Client: The target is a bacterial DUF1844 domain-containing protein.

Target sequence: MNFSTFVISLSTQALMHLGEIPSPLTGNVERDFAVAKQMIDILGMLRDKSRGNLDEQEARLMEDVLYDLRMRYVEVIKKK

Starting minibinder: MDPIIFFLKALINFLEREVEKKNPDDKEAKKQIEEIKELLEKYNKSGDKKYAKKIIEKLLKILPPYGYNRLFELILEFFKDKLENA

This is the structural model for those sequences.
């Protein structure tokens, strides 16, 4: 496993728990916004701890993924 | 499980649900999904990158009418670029 695939793993889990994609194991949408937030927070920590040590591809992936997931999380939480 | 395979399986499941929901008579999409499943099995068994390239190309063509997600595009394009540079 390398850095980029780890980021994608966390991103996929966040998307699953936001309800954006079904679980590949069950085939069902399994929302859990607390877990989604946890995955996004881990990604944020990973970005901060890795700053200055990523190549251009890694840095672009990290920033794009984190921005998109945070926007989706905010959007999902607004629905009451 | 390999994170790439995990992501592709999740996306295939998403696509199947959206095709059935939005256009269950889209025989071409259903055919492509079955071909993608076969390619994924070959990729899982062999590790041969040519199968992953074909899966990504097919997904990028099929997904837009069925529920395009910018993050799906970002991840798929990332893998496509990685495979082209390998």
């Amino acid at each position: 496993m390398n850095f980029s695939t780890f980021v994608i793993s966390l991103s996929t889990q966040a998307l699953m728990h936001l309800g954006e994609i079904p679980s590949p194991l069950t085939g069902n949408v399994e929302r859990d916004f607390a877990v989604a937030k946890q995955m996004i927070d881990i990604l944020g920590m990973l970005r901060d701890k890795s700053r200055g040590n990523l190549d251009e591809q890694e840095a672009r992936l990290m920033e794009d993924v984190l921005y998109d997931l945070r926007m989706r999380y905010v959007e999902v939480i607004k629905k009451k | 499980m390999d994170p790439i395979i995990f992501f592709l399986k999740a996306l295939i499941n998403f696509l199947e649900r959206e095709v059935e929901k939005k256009n269950p008579d889209d025989k071409e999409a259903k055919k492509q999904i079955e071909e993608i499943k076969e390619l994924l099995e070959k990729y899982n068994k062999s590790g041969d990158k040519k199968y992953a390239k074909k899966i990504i190309e097919k997904l990028l063509k099929i997904l837009p009418p069925y529920g395009y997600n910018r993050l799906f595009e970002l991840i798929l394009e990332f893998f496509k670029d990685k495979l082209e540079n390998a």

Consultant: However plausible they seem, the structures and binding effects here are all predicted, not measured.

Client: What does N13R do to the starting binder?

Consultant: The modelled interface improves. Asn13, in the binder's first helix, touches target Pro22 and hydrogen-bonds to the backbone of Ser23. Arginine bonds to the backbone of target Pro24 instead and contacts Gly27, so its length probably helps it reach along this loop. The substitution is kept.

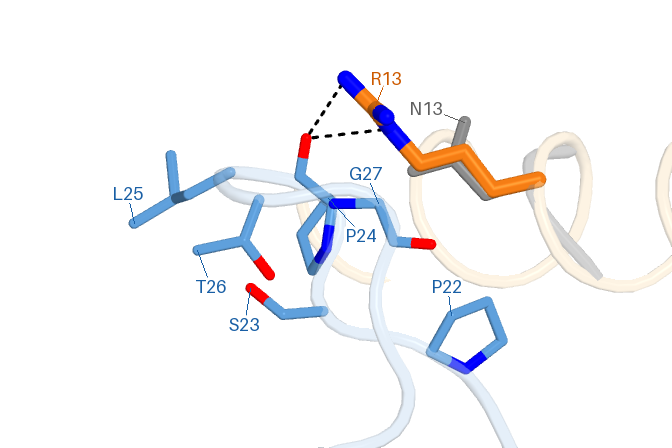
N13R beside target Pro22 to Gly27, with the old side chain gray, the new one orange and target residues blue. In every panel, a dashed line is a polar contact in that particular model; the discussion ignores those that don't recur across predictions.

Client: And adding F79A and K80W, in the binder's fourth helix?

Consultant: This mutant also improves the modelled interface, and both substitutions carry forward. Neither position holds the target steadily beforehand, and afterward Ala79 only grazes target Ile8. Elsewhere, binder Arg70 gains a salt bridge to target Asp64, and binder Leu74 meets target Val65. The benefit may be indirect, and neither substitution can be credited alone.

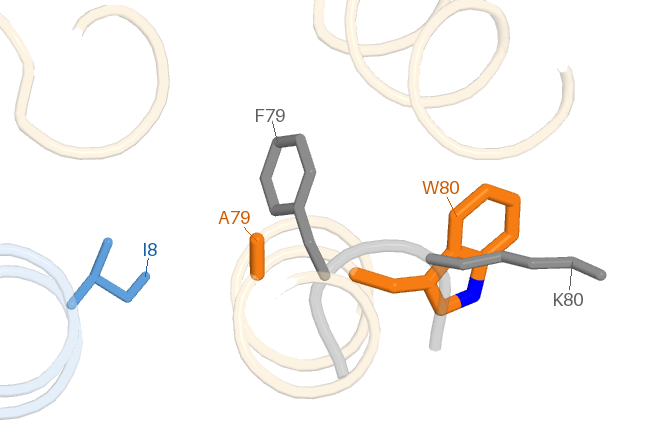
F79A and K80W, shown with target Ile8.

Client: How does the mutant with F14Y and F78H fare?

Consultant: Its modelled interface deteriorates, so it is dropped. Tyr14 keeps the contacts with target Ile21 and Pro22. His78 gains a hydrogen bond to target Ser4 but gives up Val7 and Ile8, while binder Arg70 loses a salt bridge to target Asp68. Those losses may outweigh the new bond, though the tyrosine could contribute too.

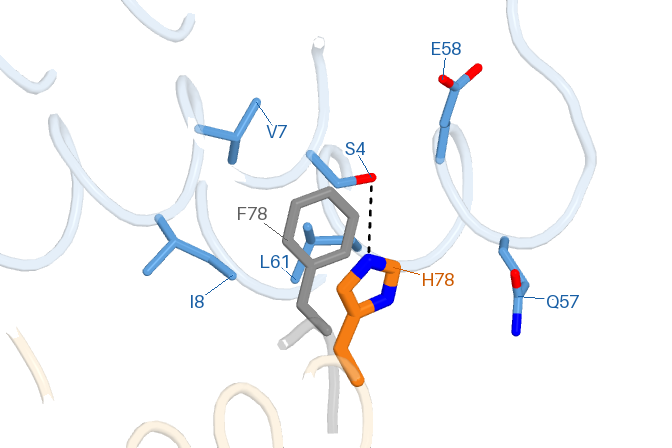
F78H among target Ser4, Val7, Ile8, Gln57 and Leu61.

Client: What about P3F, F6M and K82Q?

Consultant: The modelled interface deteriorates sharply, and the binder can no longer be placed reliably. In the best design so far, Pro3 and Lys82 touch the helix near the target's N-terminus, while Phe6 rests against target Thr12, Met16, Pro24 and Leu25. Losing that ring is a plausible cause, but the effects cannot be separated. None is kept.

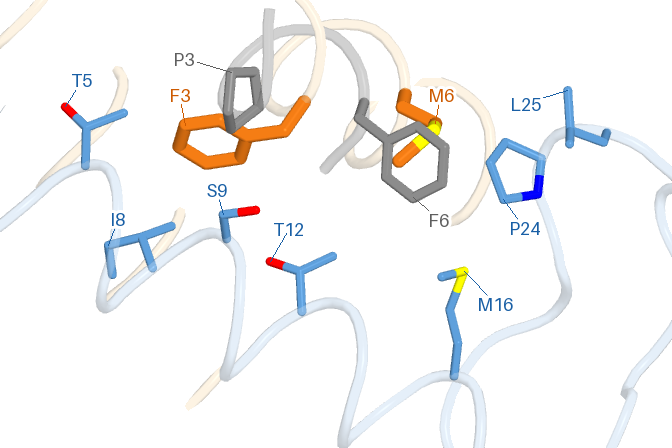
P3F and F6M with target Thr5, Ser9, Thr12, Met16, Pro24 and Leu25.

Client: Suppose the binder takes F7L and L74A.

Consultant: The modelled interface deteriorates greatly, and both are discarded. Binder Phe7 reaches target Thr12 and Ile21, whereas leucine meets only Ile8. Binder Leu74 lies against target Asp64 and Val65, whereas alanine just brushes Leu61. Both side chains shrink, which probably leaves the first and fourth helices less snugly fitted to the target.

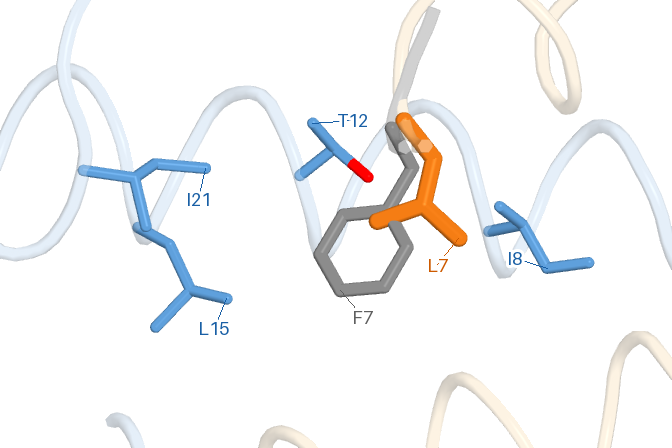
F7L near target Ile8, Thr12, Leu15 and Ile21.

Client: What happens with P3L, R13M and N69H?

Consultant: There is a large deterioration in the modelled interface, so nothing carries forward. Leu3 loses target Ser9 and scarcely reaches Thr5. Met13 still lies along the target loop, but its side chain cannot donate a hydrogen bond to the backbone of Pro24. His69 gains a hydrogen bond to target Arg72, apparently too little to compensate.

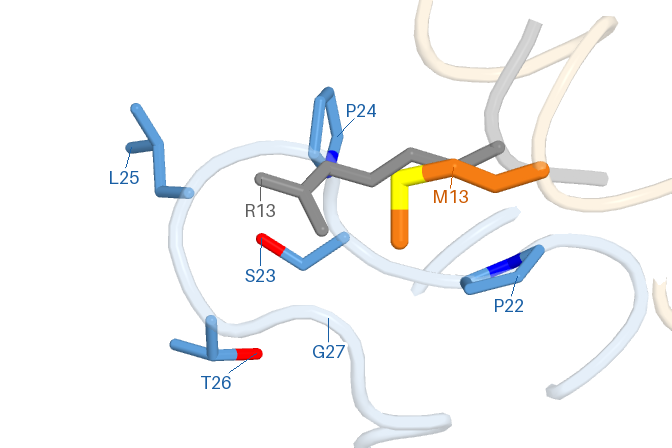
R13M alongside target Pro22 to Gly27.

Client: And L11V, F14S and L71A together?

Consultant: The modelled interface deteriorates severely, with no dependable binding arrangement, and the mutant is set aside. In the best design so far, Leu71 nestles among target Leu15, Val65, Asp68 and Leu69, Phe14 covers target Ile21 and Pro22, and Leu11 is marginal. Removing so much nonpolar surface at once is the likely problem.

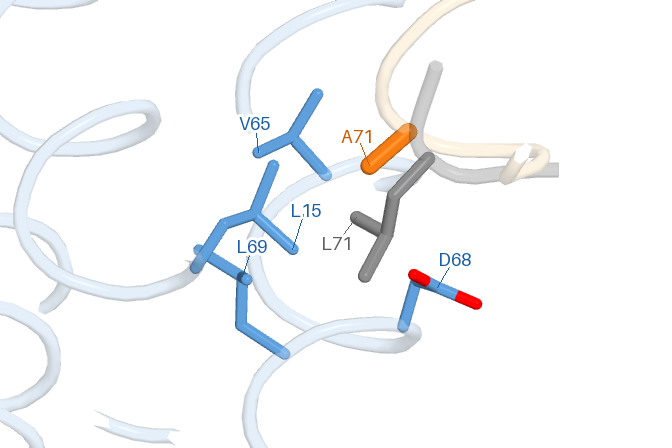
L71A among target Leu15, Val65, Asp68 and Leu69.

Client: What comes of R13K, L74R and F78A?

Consultant: The modelled interface is essentially unchanged, and the best design so far stands. Lys13 lacks arginine's bond to the target backbone, and Ala78 retains only target Leu61. Arg74 forms a salt bridge with target Asp64, though it also approaches the target's positive Arg60. Gains and losses may cancel.

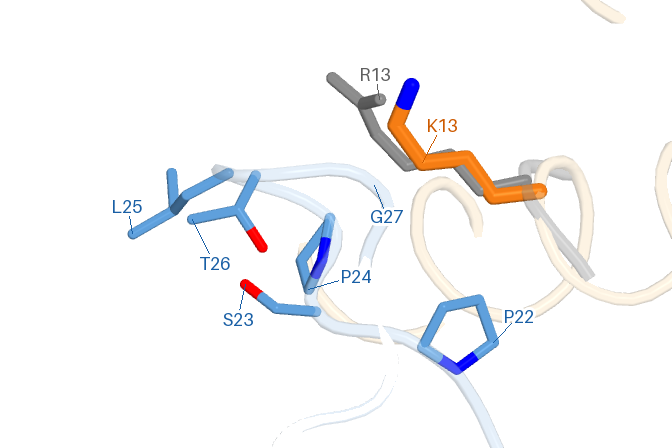
R13K next to target Pro22 to Gly27.

Client: How about F6P alone?

Consultant: The modelled interface deteriorates drastically, leaving no trustworthy placement, so binder Phe6 stays. Proline removes the ring that spans target Thr12 and Met16 in a helix and Pro24 and Leu25 in the loop. It may also distort the binder's first helix, so both packing and backbone shape could be involved.

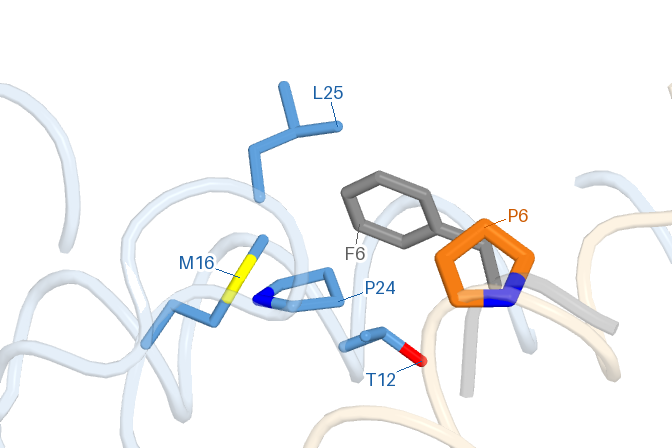
F6P with target Thr12, Met16, Pro24 and Leu25.

Client: And K82R on its own?

Consultant: The modelled interface holds about level, and the substitution is not adopted. Binder Lys82 touches target Ser4 and Thr5, while arginine touches just Ser4. Exchanging one long, positive side chain for another seems to matter little beside these uncharged polar residues.

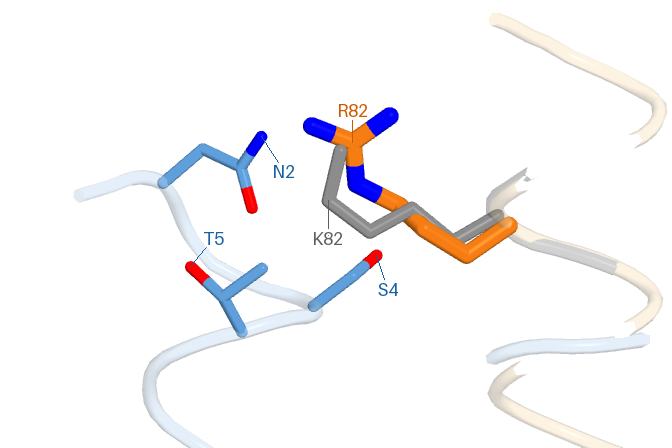
K82R near target Asn2, Ser4 and Thr5.

Client: What does pairing F14H with F78A give?

Consultant: An improved modelled interface, making this the best design so far. His14 preserves the contacts with target Ile21 and Pro22 and adds a hydrogen bond to the backbone of Glu20. Ala78 loses target Ser4 and Val7 but still meets Ile8 and Leu61. A ring that can also hydrogen-bond may suit the loop, although neither substitution is tested alone.

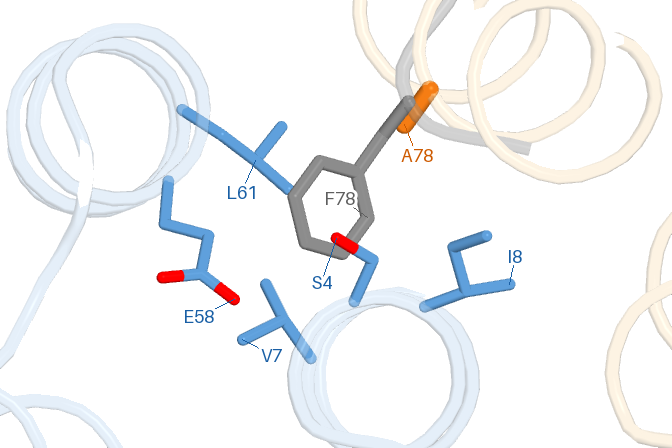
F78A among target Ser4, Val7, Ile8 and Leu61.

Client: From there, what do F7M and R13H do?

Consultant: They make the modelled interface deteriorate markedly and are rejected. Met7 trades target Thr12 and Ile21 for Ile8, as leucine does. His13 stays against the target loop without bonding to its backbone. Both changes echo earlier unfavorable mutants, suggesting that the binder benefits from Phe7, Arg13 or both.

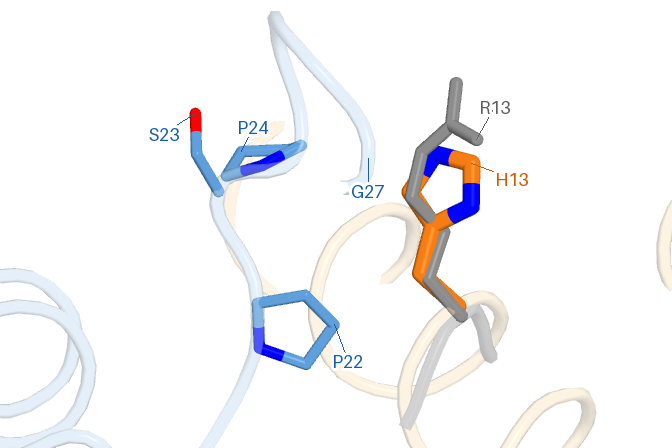
R13H beside target Pro22, Ser23, Pro24 and Gly27.

Client: What about N69D with I75L?

Consultant: With these the modelled interface improves, and both are retained. Asn69, in a binder loop, hardly reaches target Glu20 and Arg72. Aspartate makes a salt bridge to that arginine, which may outweigh repulsion from the glutamate. Leu75 keeps isoleucine's contacts with target Ile8 and Ser11, though its different shape could help as well.

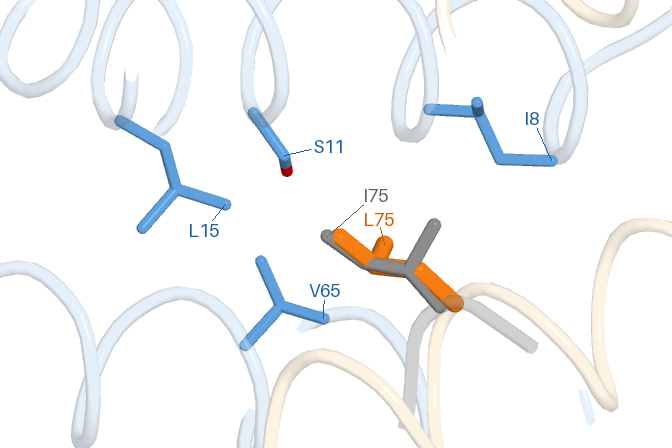
I75L with target Ile8, Ser11, Leu15 and Val65.

Client: How does a mutant carrying K42L, A52G and L74R compare?

Consultant: It improves the modelled interface and becomes the best design so far. Binder positions 42 and 52, in the second and third helices, make no lasting target contact before or after. Where Leu74 simply touches target Asp64, Arg74 forms a salt bridge with it and leans on target Leu61, while binder Arg70 loses its own bridge to that aspartate. The new pairing may be better placed, but the other substitutions could act indirectly.

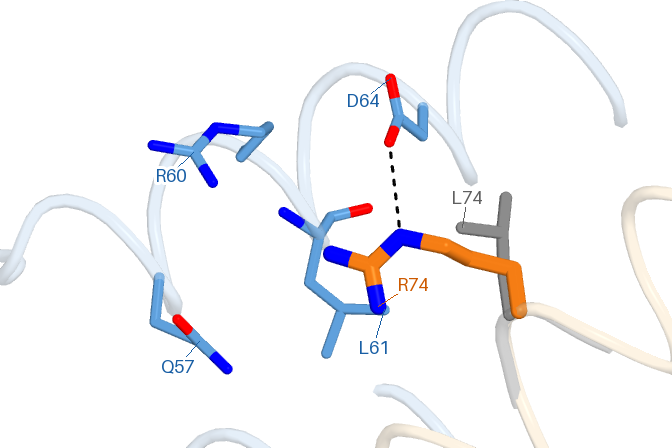
L74R near target Gln57, Arg60, Leu61 and Asp64.

Client: And A79G with K82E?

Consultant: The modelled interface stays much the same, so neither is taken up. Gly79, like alanine, only skims target Ile8. Binder Lys82 now touches target Asn2, and glutamate in its place hydrogen-bonds to both Asn2 and Ser4. The contacts do not explain the lack of gain, though glycine may cost some helix stability.

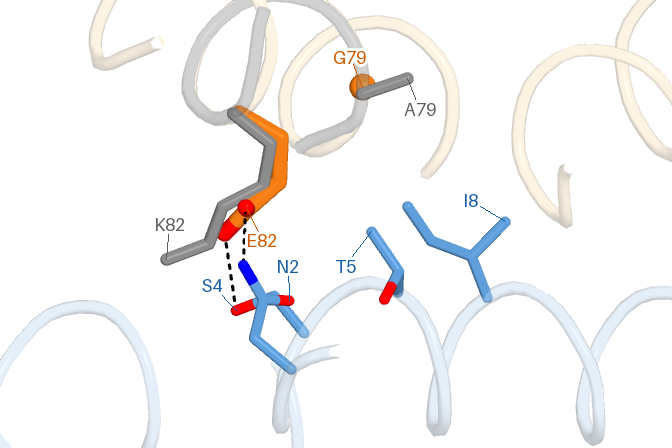
K82E and A79G with target Asn2, Ser4, Thr5 and Ile8.

Client: What is the result of L11M, R17M and K82N?

Consultant: The modelled interface improves, and all three are kept. Met11 remains at the edge of target Ile21, and Met17 keeps the contact with target Pro22. Asn82 hydrogen-bonds to target Asn2 and Thr5, while binder Arg13 shifts its backbone bond from target Pro24 to Gly27. Asparagine's bonds may help, but glutamate also bonds here without a net gain, so the cause is uncertain.

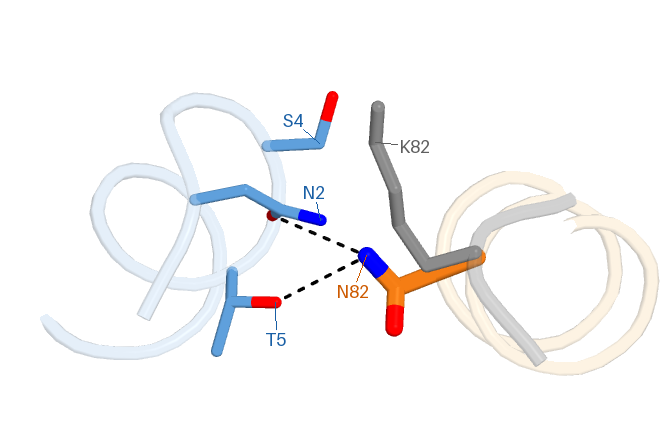
K82N beside target Asn2, Ser4 and Thr5.

Client: Which design is best overall?

Consultant: That last mutant, whose modelled interface is confidently predicted and greatly improved over the start. It carries L11M, N13R, F14H, R17M, K42L, A52G, N69D, L74R, I75L, F78A, F79A, K80W and K82N.

Final sequence: MDPIIFFLKAMIRHLEMEVEKKNPDDKEAKKQIEEIKELLELYNKSGDKKYGKKIIEKLLKILPPYGYDRLFERLLEAAWDNLENA

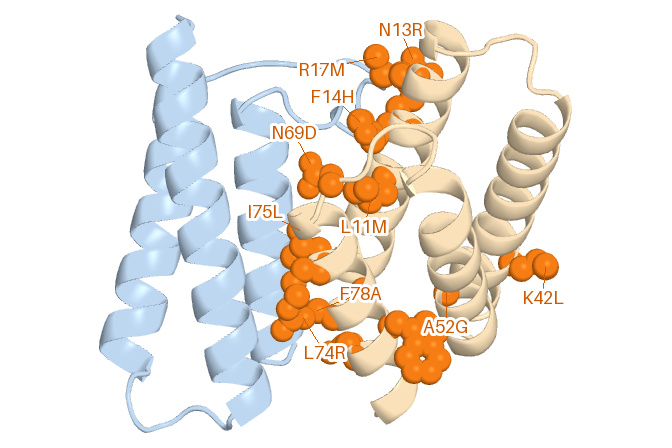
The final complex, with the target pale blue, the binder pale orange and side chains that differ from the start as orange spheres.

Client: So what does this target want from a binder?

Consultant: The predictions favor a nonpolar face built from two helices. On the binder's first helix, that means phenylalanines at 6 and 7 around target Thr12, and a ring such as histidine at 14 against target Ile21 and Pro22. On the fourth, Leu71, Phe72 and Leu75 cover the patch that includes target Ile8, Leu15 and Val65, while alanine suffices at binder positions 78 and 79.

Around that face, they favor matched polar partners: binder Arg13 for the target's loop backbone, Asp69 for target Arg72, Arg74 for target Asp64, and Asn82 for target Asn2 and Thr5.

They disfavor proline at binder position 6, along with mutants that remove the rings at 6 or 7 or shrink 14 and 71 together. An extra hydrogen bond does not reliably repay lost packing. Because most substitutions come in groups, the clearest single-position lessons are arginine over asparagine at 13 and phenylalanine over proline at 6.